The target was a bacterial flavodoxin-like domain-containing protein.

Target sequence: MKAAVVYYSRSGVTKKIAEKVQAKFNADMIFVEPEKAYKSFPGAIIRVIREKKGKKIPAPKEAPADFSAYDTVFIGFPVWAATIPDFLQEYIRQADLAGKRVIPFATAGNNGRDESLAALKALLPDSEITDYFYTSMVEKADADAWLEGIRE

Starting minibinder sequence: GLDQQDLKNMKHVASTRKSELVQIYEDKIKAKGPKNPEKLKKDLKEIKKLFPELFSLIDDFAADLKEKGSLSKKEEAEYMKKILKVMNKINKYE

In silico complex, binder last:
């Protein structure tokens, strides 16, 4: 397996899972940020609402990396507004992941598992999306068992 | 003005933040030799109290909007003032 981890984490909770993936598979780490950071809790919420309502897609800070060397791409994110953060969706849309195996992992406090998976399938019609790990309780979730179940 | 989808999105983002913030505080409490464990436990209890208050305000807003079909700018501002006040209290734990 030649793997990369593409992830966003505002608070470090999603990053903890990304670090376990890195340690397990010797994956390259690709941290994706929005061009303009989500800084405060009230500010982040208001901005996400404005972006969704105005249909203004926030840009990622950098253009996508070259994924040609990887057969497997892990994609990690917090669930916002029942789906993948819009700037990360834009990053994924611009990335060339056709023919790759994509393994999503998400941190959430409520529902949004099915909606975020549907969003990934719509973004990545030519990728094999498998082994989606969804958790609202990272400390209690068995990320190690999930990683052991992933075929190389 | 804000509509039902906006309020649903607000609640979803807030719910993810609740999960993250609770996790961060639980990790700090479990860590070997935290500097002030009683303060951390007290803060975690307050965090767990503030999020239900926030969700209740968002639900009240959504219910009133559903019943009336639309709200005036004044009515919306009254709800948002209460919501932002609780969000600012939560923000102190960021």
């Amino acid at each position: 397996m030649k793997a990369a981890v593409v992830y966003y984490s505002r608070s470090g909770v999603t990053k903890k899972i990304a670090e376990k993936v890195q340690a397990k598979f010797n994956a390259d780490m690709i941290f994706v940020e929005p061009e303009k950071a989500y800084k405060s809790f009230p500010g982040a919420i208001i901005r996400v609402i404005r972006e969704k309502k105005g249909k203004k897609i926030p840009a990622p800070k950098e253009a996508p990396a070259d994924f040609s060397a990887y057969d497997t791409v892990f994609i990690g994110f917090p669930v916002w507004a029942a789906t993948i953060p819009d700037f990360l969706q834009e990053y994924i849309r611009q990335a060339d992941l056709a023919g790759k195996r994509v393994i999503p992992f998400a941190t959430a406090g409520n529902n949004g598992r099915d909606e975020s998976l549907a969003a990934l399938k719509a973004l990545l019609p030519d990728s094999e999306i498998t082994d989606y790990f969804y958790t609202s309780m990272v400390e209690k979730a068995d990320a190690d068992a999930w990683l052991e179940g992933i075929r190389e | 003005g804000l509509d039902q989808q906006d309020l649903k999105n607000m609640k979803h983002v807030a719910s993810t933040r609740k999960s993250e913030l609770v996790q961060i505080y639980e990790d700090k409490i479990k860590a070997k030799g935290p500097k002030n464990p009683e303060k951390l436990k007290k803060d975690l209890k307050e965090i767990k109290k503030l999020f239900p208050e926030l969700f209740s305000l968002i639900d009240d807003f959504a219910a009133d909007l559903k019943e009336k079909g639309s709200l005036s700018k004044k009515e919306e501002a009254e709800y948002m003032k209460k919501i932002l006040k609780v969000m600012n209290k939560i923000n102190k734990y960021e």

All structures and binding outcomes described here were predicted by computation, and none was measured.

## Round 1: Ser15Gln and Ile24Ser

The Ser15Gln/Ile24Ser variant was predicted to bind less tightly than the current lead, which at this stage was the starting design. In the binder's first helix, Ser15 had hydrogen-bonded to the backbone of target Gly109, whereas Gln15 lay against that loop and bonded to target Asn110. Ile24 had packed against target Val13, a contact the small, polar serine could not hold. Lost hydrophobic packing was a plausible cause, although the mutations were not separated. Neither was kept.

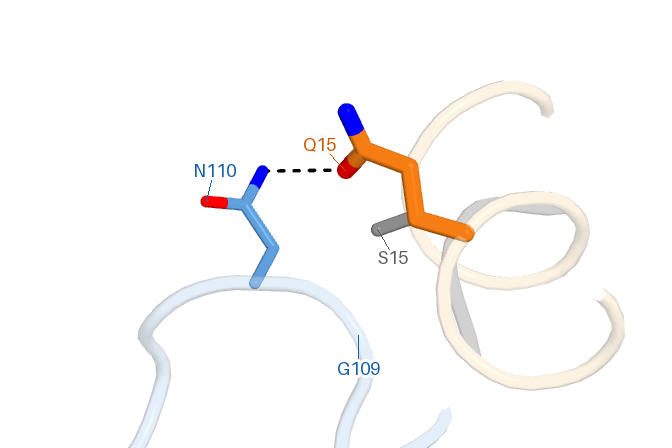
Ser15Gln beside target Gly109 and Asn110, with the old side chain in gray, the new one in orange and target residues in blue. Each close-up shows one of several predicted models, with close polar atoms joined by dashes; the text goes by what most predictions agree on, which may be fewer bonds.

## Round 2: Ala14Gln and Leu54Tyr

With Ala14Gln and Leu54Tyr, predicted affinity fell sharply, and both were discarded. Ala14 in the first helix and Leu54 in the second had both rested on target Phe41. Gln14 kept that contact and reached target Ile45, but Tyr54 left Phe41 and only grazed Ile45. Binder Val13 also lost its packing on target Trp80. The larger, more polar pair probably fitted poorly around the phenylalanine ring.

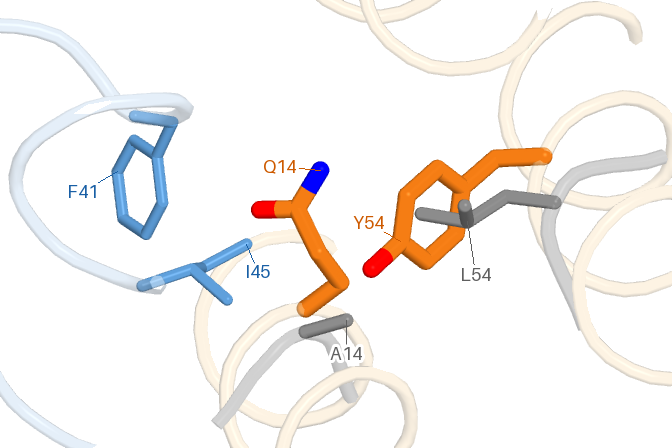
Ala14Gln and Leu54Tyr with target Phe41 and Ile45.

## Round 3: Asp3Glu and Asn91Pro

Modelled binding of the Asp3Glu/Asn91Pro variant showed a loss relative to the current lead, which was retained. Binder position 3 only brushed target Lys53 with either acid. Asn91, in the third helix, had hydrogen-bonded to the backbone of target Phe41 and packed on Pro42. Proline made no lasting contact, and binder Glu94 also slipped off Phe41. Because proline cannot donate a hydrogen bond and tends to distort helices, it was the likelier cause.

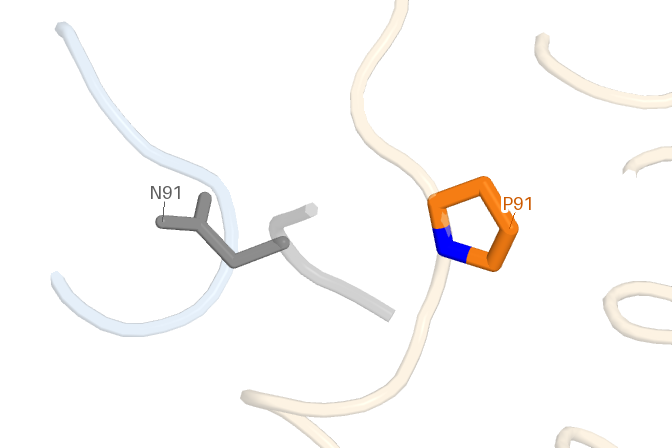
Asn91Pro, with the old binder superimposed on the new pose and no target residue near enough to be drawn.

## Round 4: Thr16Asp

The predicted effect of Thr16Asp was, in short, much worse binding, and it was rejected. In the first helix, Thr16 had hydrogen-bonded to the backbone of target Val79 and packed on Trp80 and Ala108. Aspartate stayed against Ala108 and bonded to the target's Gly109 backbone, but lost Val79 and Trp80. The site appeared to suit threonine's hydroxyl and methyl groups better than a carboxylate, which is costly to strip of water.

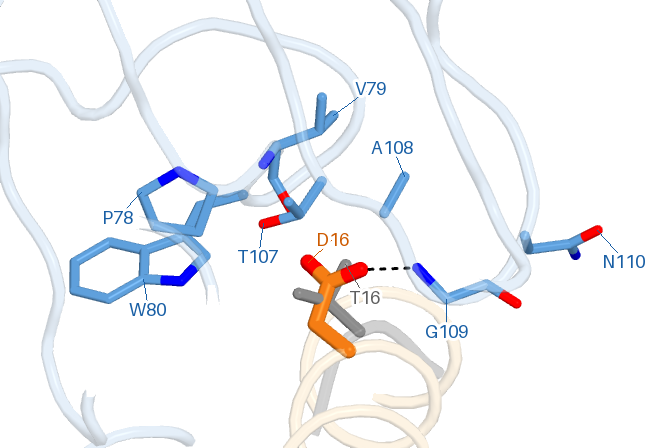
Thr16Asp among target Val79, Trp80, Ala108 and Gly109.

## Round 5: His12Trp and Asn91Met

His12Trp with Asn91Met was computed to be unfavorable for binding and was not carried forward. His12, in the first helix, had packed on target Ala81 and Ala82 and hydrogen-bonded to Asn111. Tryptophan spread further, onto Gly112, and bonded to the Asn111 backbone instead. Met91 touched target Ser40 and Pro42 but, like proline before it, gave up the hydrogen bond to the Phe41 backbone. That shared loss suggested a role for Asn91, though neither round isolated it.

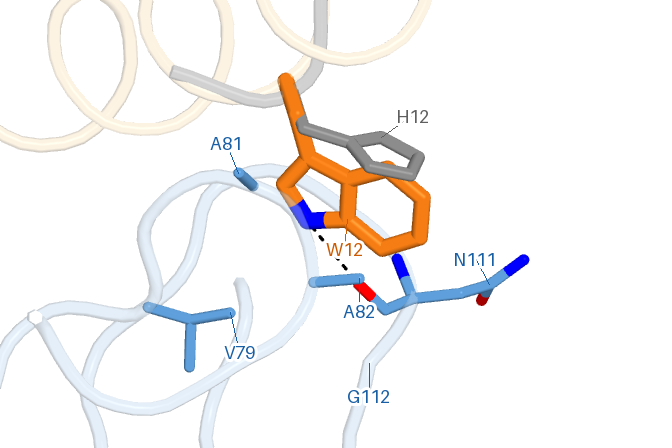
His12Trp with target Ala81, Ala82, Asn111 and Gly112.

## Round 6: Lys30Arg

The Lys30Arg variant was predicted to bind about as tightly as the current lead and was not adopted. Lys30, in the first helix, had scarcely reached target Glu139, whereas arginine packed against it and formed a salt bridge. Binder Ser19 meanwhile lost its hydrogen bond to the target's Ala108 backbone. That loss may have offset the new bridge, or competing water may have left the ion pair worth little.

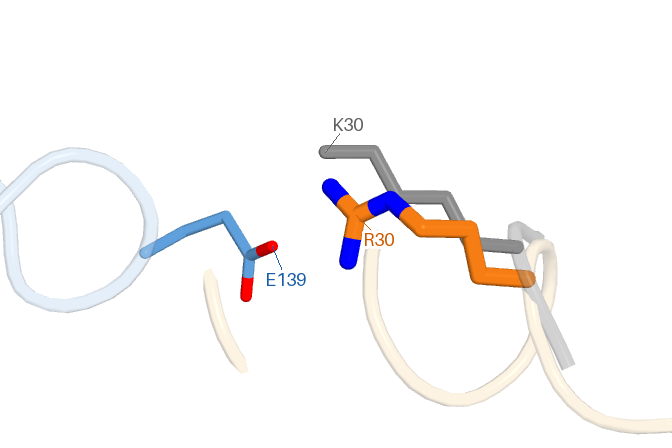
Lys30Arg beside target Glu139.

## Round 7: His12Asp

With His12Asp, predicted affinity rose, and this variant became the current lead. Aspartate preserved histidine's packing on target Ala81 and its hydrogen bond to Asn111, while releasing Ala82. Binder Gln23 traded a hydrogen bond with the backbone of target Glu139 for one with that of Ser136. A compact carboxylate may have been a better acceptor for Asn111, but the contacts alone did not account for the gain.

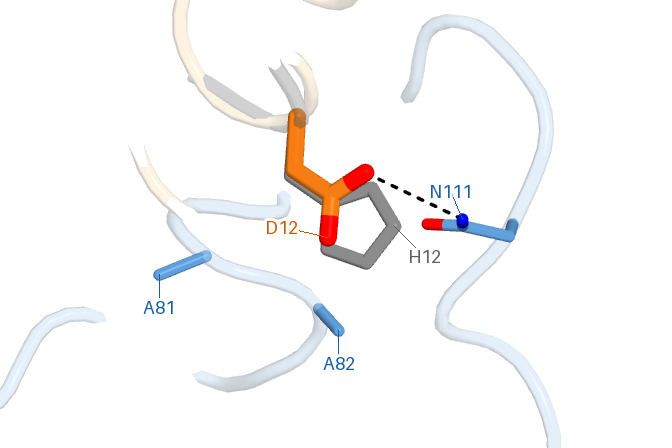
His12Asp with target Ala81, Ala82 and Asn111.

## Round 8: Asp6Thr and Asp27Thr

Modelled binding of the Asp6Thr/Asp27Thr variant showed a large loss relative to the current lead, so both aspartates stayed. These first-helix residues had formed salt bridges with target Lys53 and Lys16, respectively. Thr6 retained only the packing on target Ile49, and Thr27 made just glancing contacts. Binder Asp3 also lost its bridge to Lys53. Removing so much charge pairing probably outweighed any relief of the repulsion between Asp27 and target Glu139.

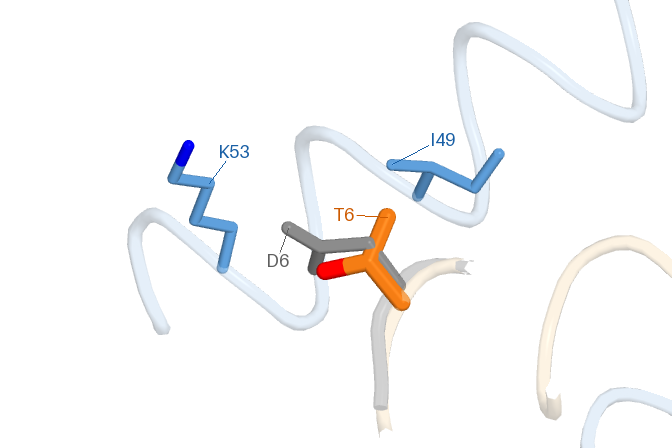
Asp6Thr with target Ile49 and Lys53.

## Round 9: Val13Leu and Lys18Gln

In a word, the prediction for Val13Leu with Lys18Gln was better, and both first-helix mutations joined Asp12 in the current lead. Binder Val13 had packed on target Ile45, Trp80 and Ala81, and the longer leucine exchanged Ala81 for Val48. Lys18 had lacked a stable partner, whereas Gln18 lay against target Met137. Better filling of the hydrophobic patch, an uncharged neighbor for the methionine, or both could have produced the gain.

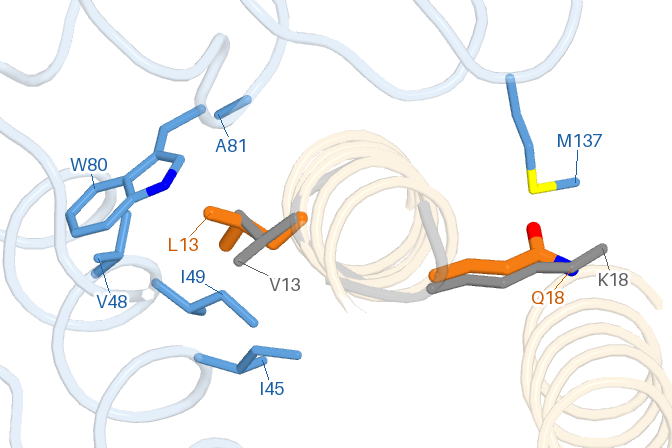
Val13Leu and Lys18Gln with target Ile45, Val48, Trp80 and Met137.

## Round 10: Asp12Ser and Leu13Trp

Asp12Ser with Leu13Trp was computed to be unfavorable, and the current lead stood. Ser12 maintained the contacts with target Ala81 and Asn111 and added a hydrogen bond to the Ala82 backbone. Trp13 kept leucine's partners and also reached target Arg10, Phe41 and Ala44, while binder Gln18 left Met137. The broader contacts did not explain the decline, which might have reflected crowding by the indole ring or removal of the charge at position 12.

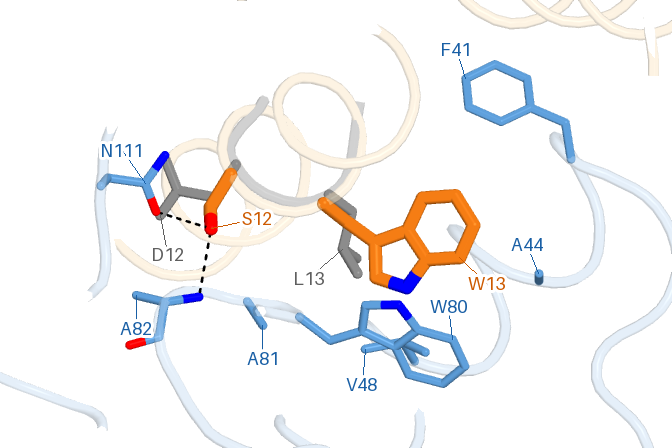
Asp12Ser and Leu13Trp with target Phe41, Val48, Trp80, Ala82 and Asn111.

## Round 11: Arg17Val

The Arg17Val variant was predicted to bind about as tightly as the current lead, so arginine remained. In the first helix, Arg17 had packed on target Phe41 while sitting near the like charge of target Arg10. Valine preserved the packing and removed that charge, and binder Ala14 came against Phe41 too. The repulsion had apparently cost little.

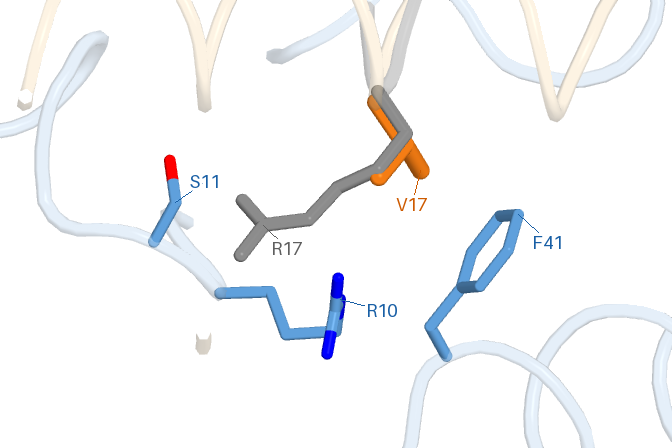
Arg17Val with target Arg10 and Phe41.

## Round 12: Ser19Ala

With Ser19Ala, predicted affinity held steady, and the mutation was not kept. Ser19, in the first helix, had hydrogen-bonded to the backbones of target Ala108 and Met137, whereas alanine retained only the packing on Met137. The hydroxyl's bonds perhaps just repaid the cost of removing it from water.

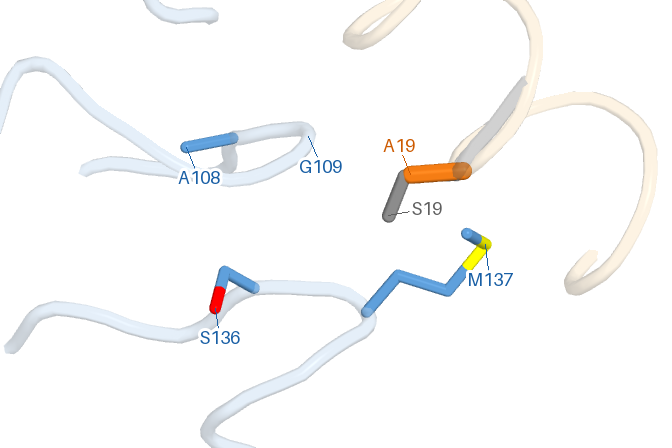
Ser19Ala with target Ala108, Ser136 and Met137.

## Round 13: Glu94Asn

Modelled binding of the Glu94Asn variant was on a par with the current lead, which was left unchanged. The binder's C-terminal glutamate had formed a salt bridge with target Arg10 and a hydrogen bond with the Phe41 backbone. Asparagine sustained neither. Chain ends are often mobile, which may have limited the value of these interactions.

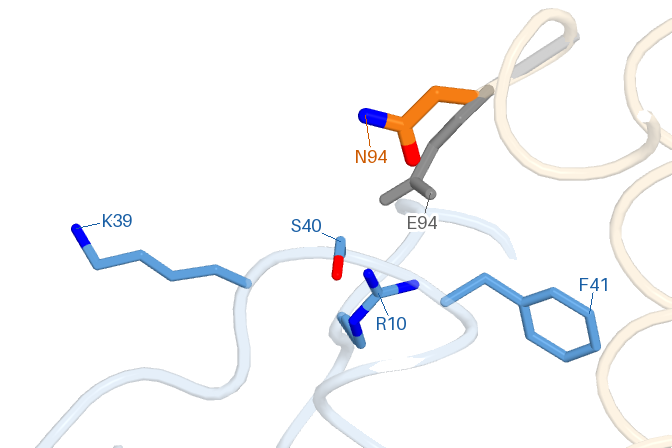
Glu94Asn near target Arg10 and Phe41.

## Round 14: Asn88Asp

The prediction for Asn88Asp was, in a word, neutral, and it was set aside. This third-helix position only skimmed target Pro42 as either the amide or the acid. The added charge found no target partner, consistent with a peripheral role.

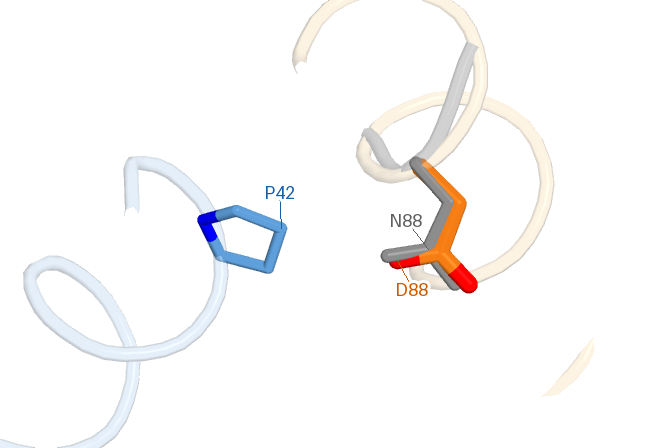
Asn88Asp near target Pro42.

## Round 15: Asp27Asn

Asp27Asn had essentially no computed effect on binding and was not adopted. Asparagine gave up the salt bridge to target Lys16 and settled against Glu139, so the bridge appeared dispensable or readily compensated. This pointed toward Asp6Thr as the more damaging mutation in round 8, although threonine at position 27 could have carried a penalty of its own.

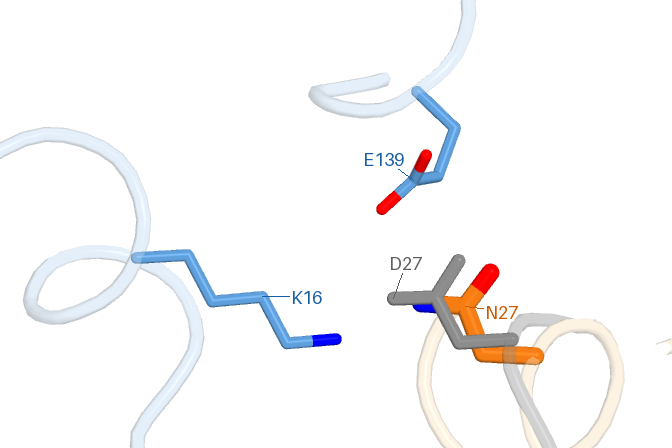
Asp27Asn with target Lys16 and Glu139.

## Round 16: Leu2Tyr

The Leu2Tyr variant was predicted to bind about as tightly as the current lead, and leucine was retained. In the binder's N-terminal loop, Leu2 had made only passing contact with target Ile49. Tyrosine also approached target Ile46 but settled on neither, so the larger ring probably buried little additional surface.

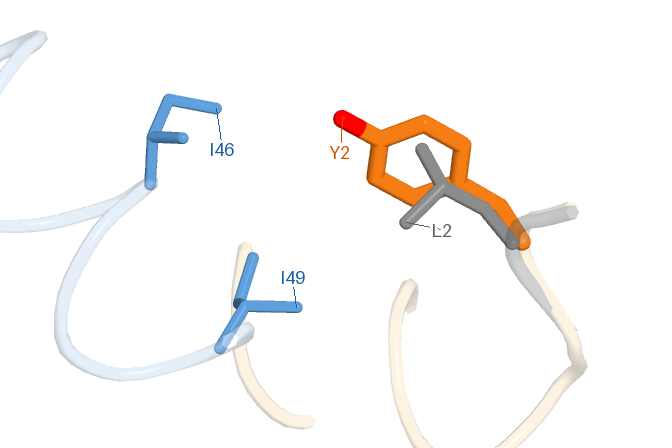
Leu2Tyr near target Ile46 and Ile49.

## Round 17: Ile90Val and Glu94Phe

With Ile90Val and Glu94Phe, predicted affinity was about unchanged, and neither was carried forward. Val90, in the third helix, packed on target Phe41 as isoleucine had. Phe94 replaced glutamate's salt bridge and hydrogen bond with packing on the same target residue. As in round 13, the terminal acid appeared replaceable.

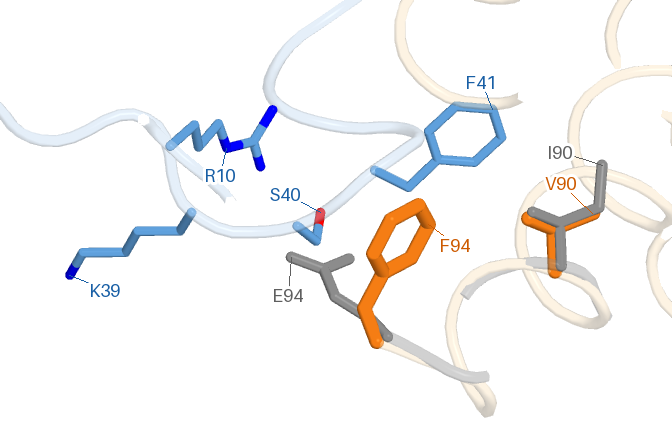
Ile90Val and Glu94Phe with target Arg10 and Phe41.

## Final design

The best design was the lead from round 9, carrying His12Asp, Val13Leu and Lys18Gln. It was predicted to bind far better than the starting design, with a confidently modelled interface.

Final sequence: GLDQQDLKNMKDLASTRQSELVQIYEDKIKAKGPKNPEKLKKDLKEIKKLFPELFSLIDDFAADLKEKGSLSKKEEAEYMKKILKVMNKINKYE

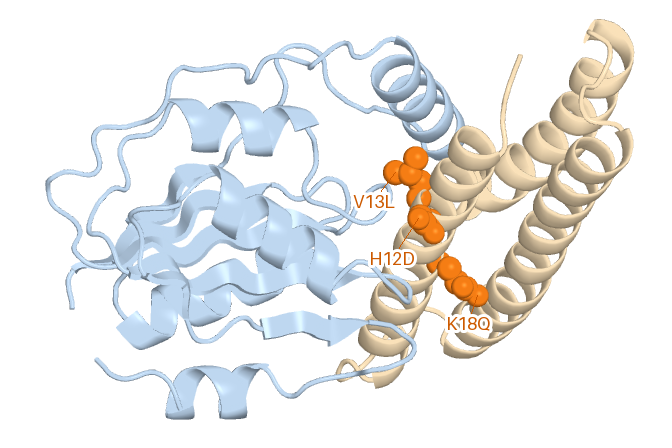
The final complex, with the target in pale blue, the binder in pale orange and the side chains that differ from the start as orange spheres.

The predictions favored hydrophobic packing on the target's Phe41, Ile45, Val48, Ile49 and Trp80, supplied chiefly by binder Met10, Leu13, Leu54, Met87 and Ile90. At binder position 13 they favored a medium-sized aliphatic side chain, alongside an uncharged Gln18 against target Met137. Against the target's loops, the clearest preferences were threonine at position 16, near Val79 and Ala108, and aspartate at position 12, facing Asn111. Paired mutations gave less direct support for an acid at position 6 opposite target Lys53, a hydrophobic residue at position 24 on target Val13, and asparagine at position 91 for the Phe41 backbone.

The predictions disfavored aspartate at position 16 and, within paired mutations, larger polar residues at positions 14 and 54, tryptophan at 12 or 13, and proline at 91. Binder positions 2, 17, 19, 27, 30, 88, 90 and 94 each tolerated at least one substitution without gain, and extra contacts alone did not ensure tighter predicted binding.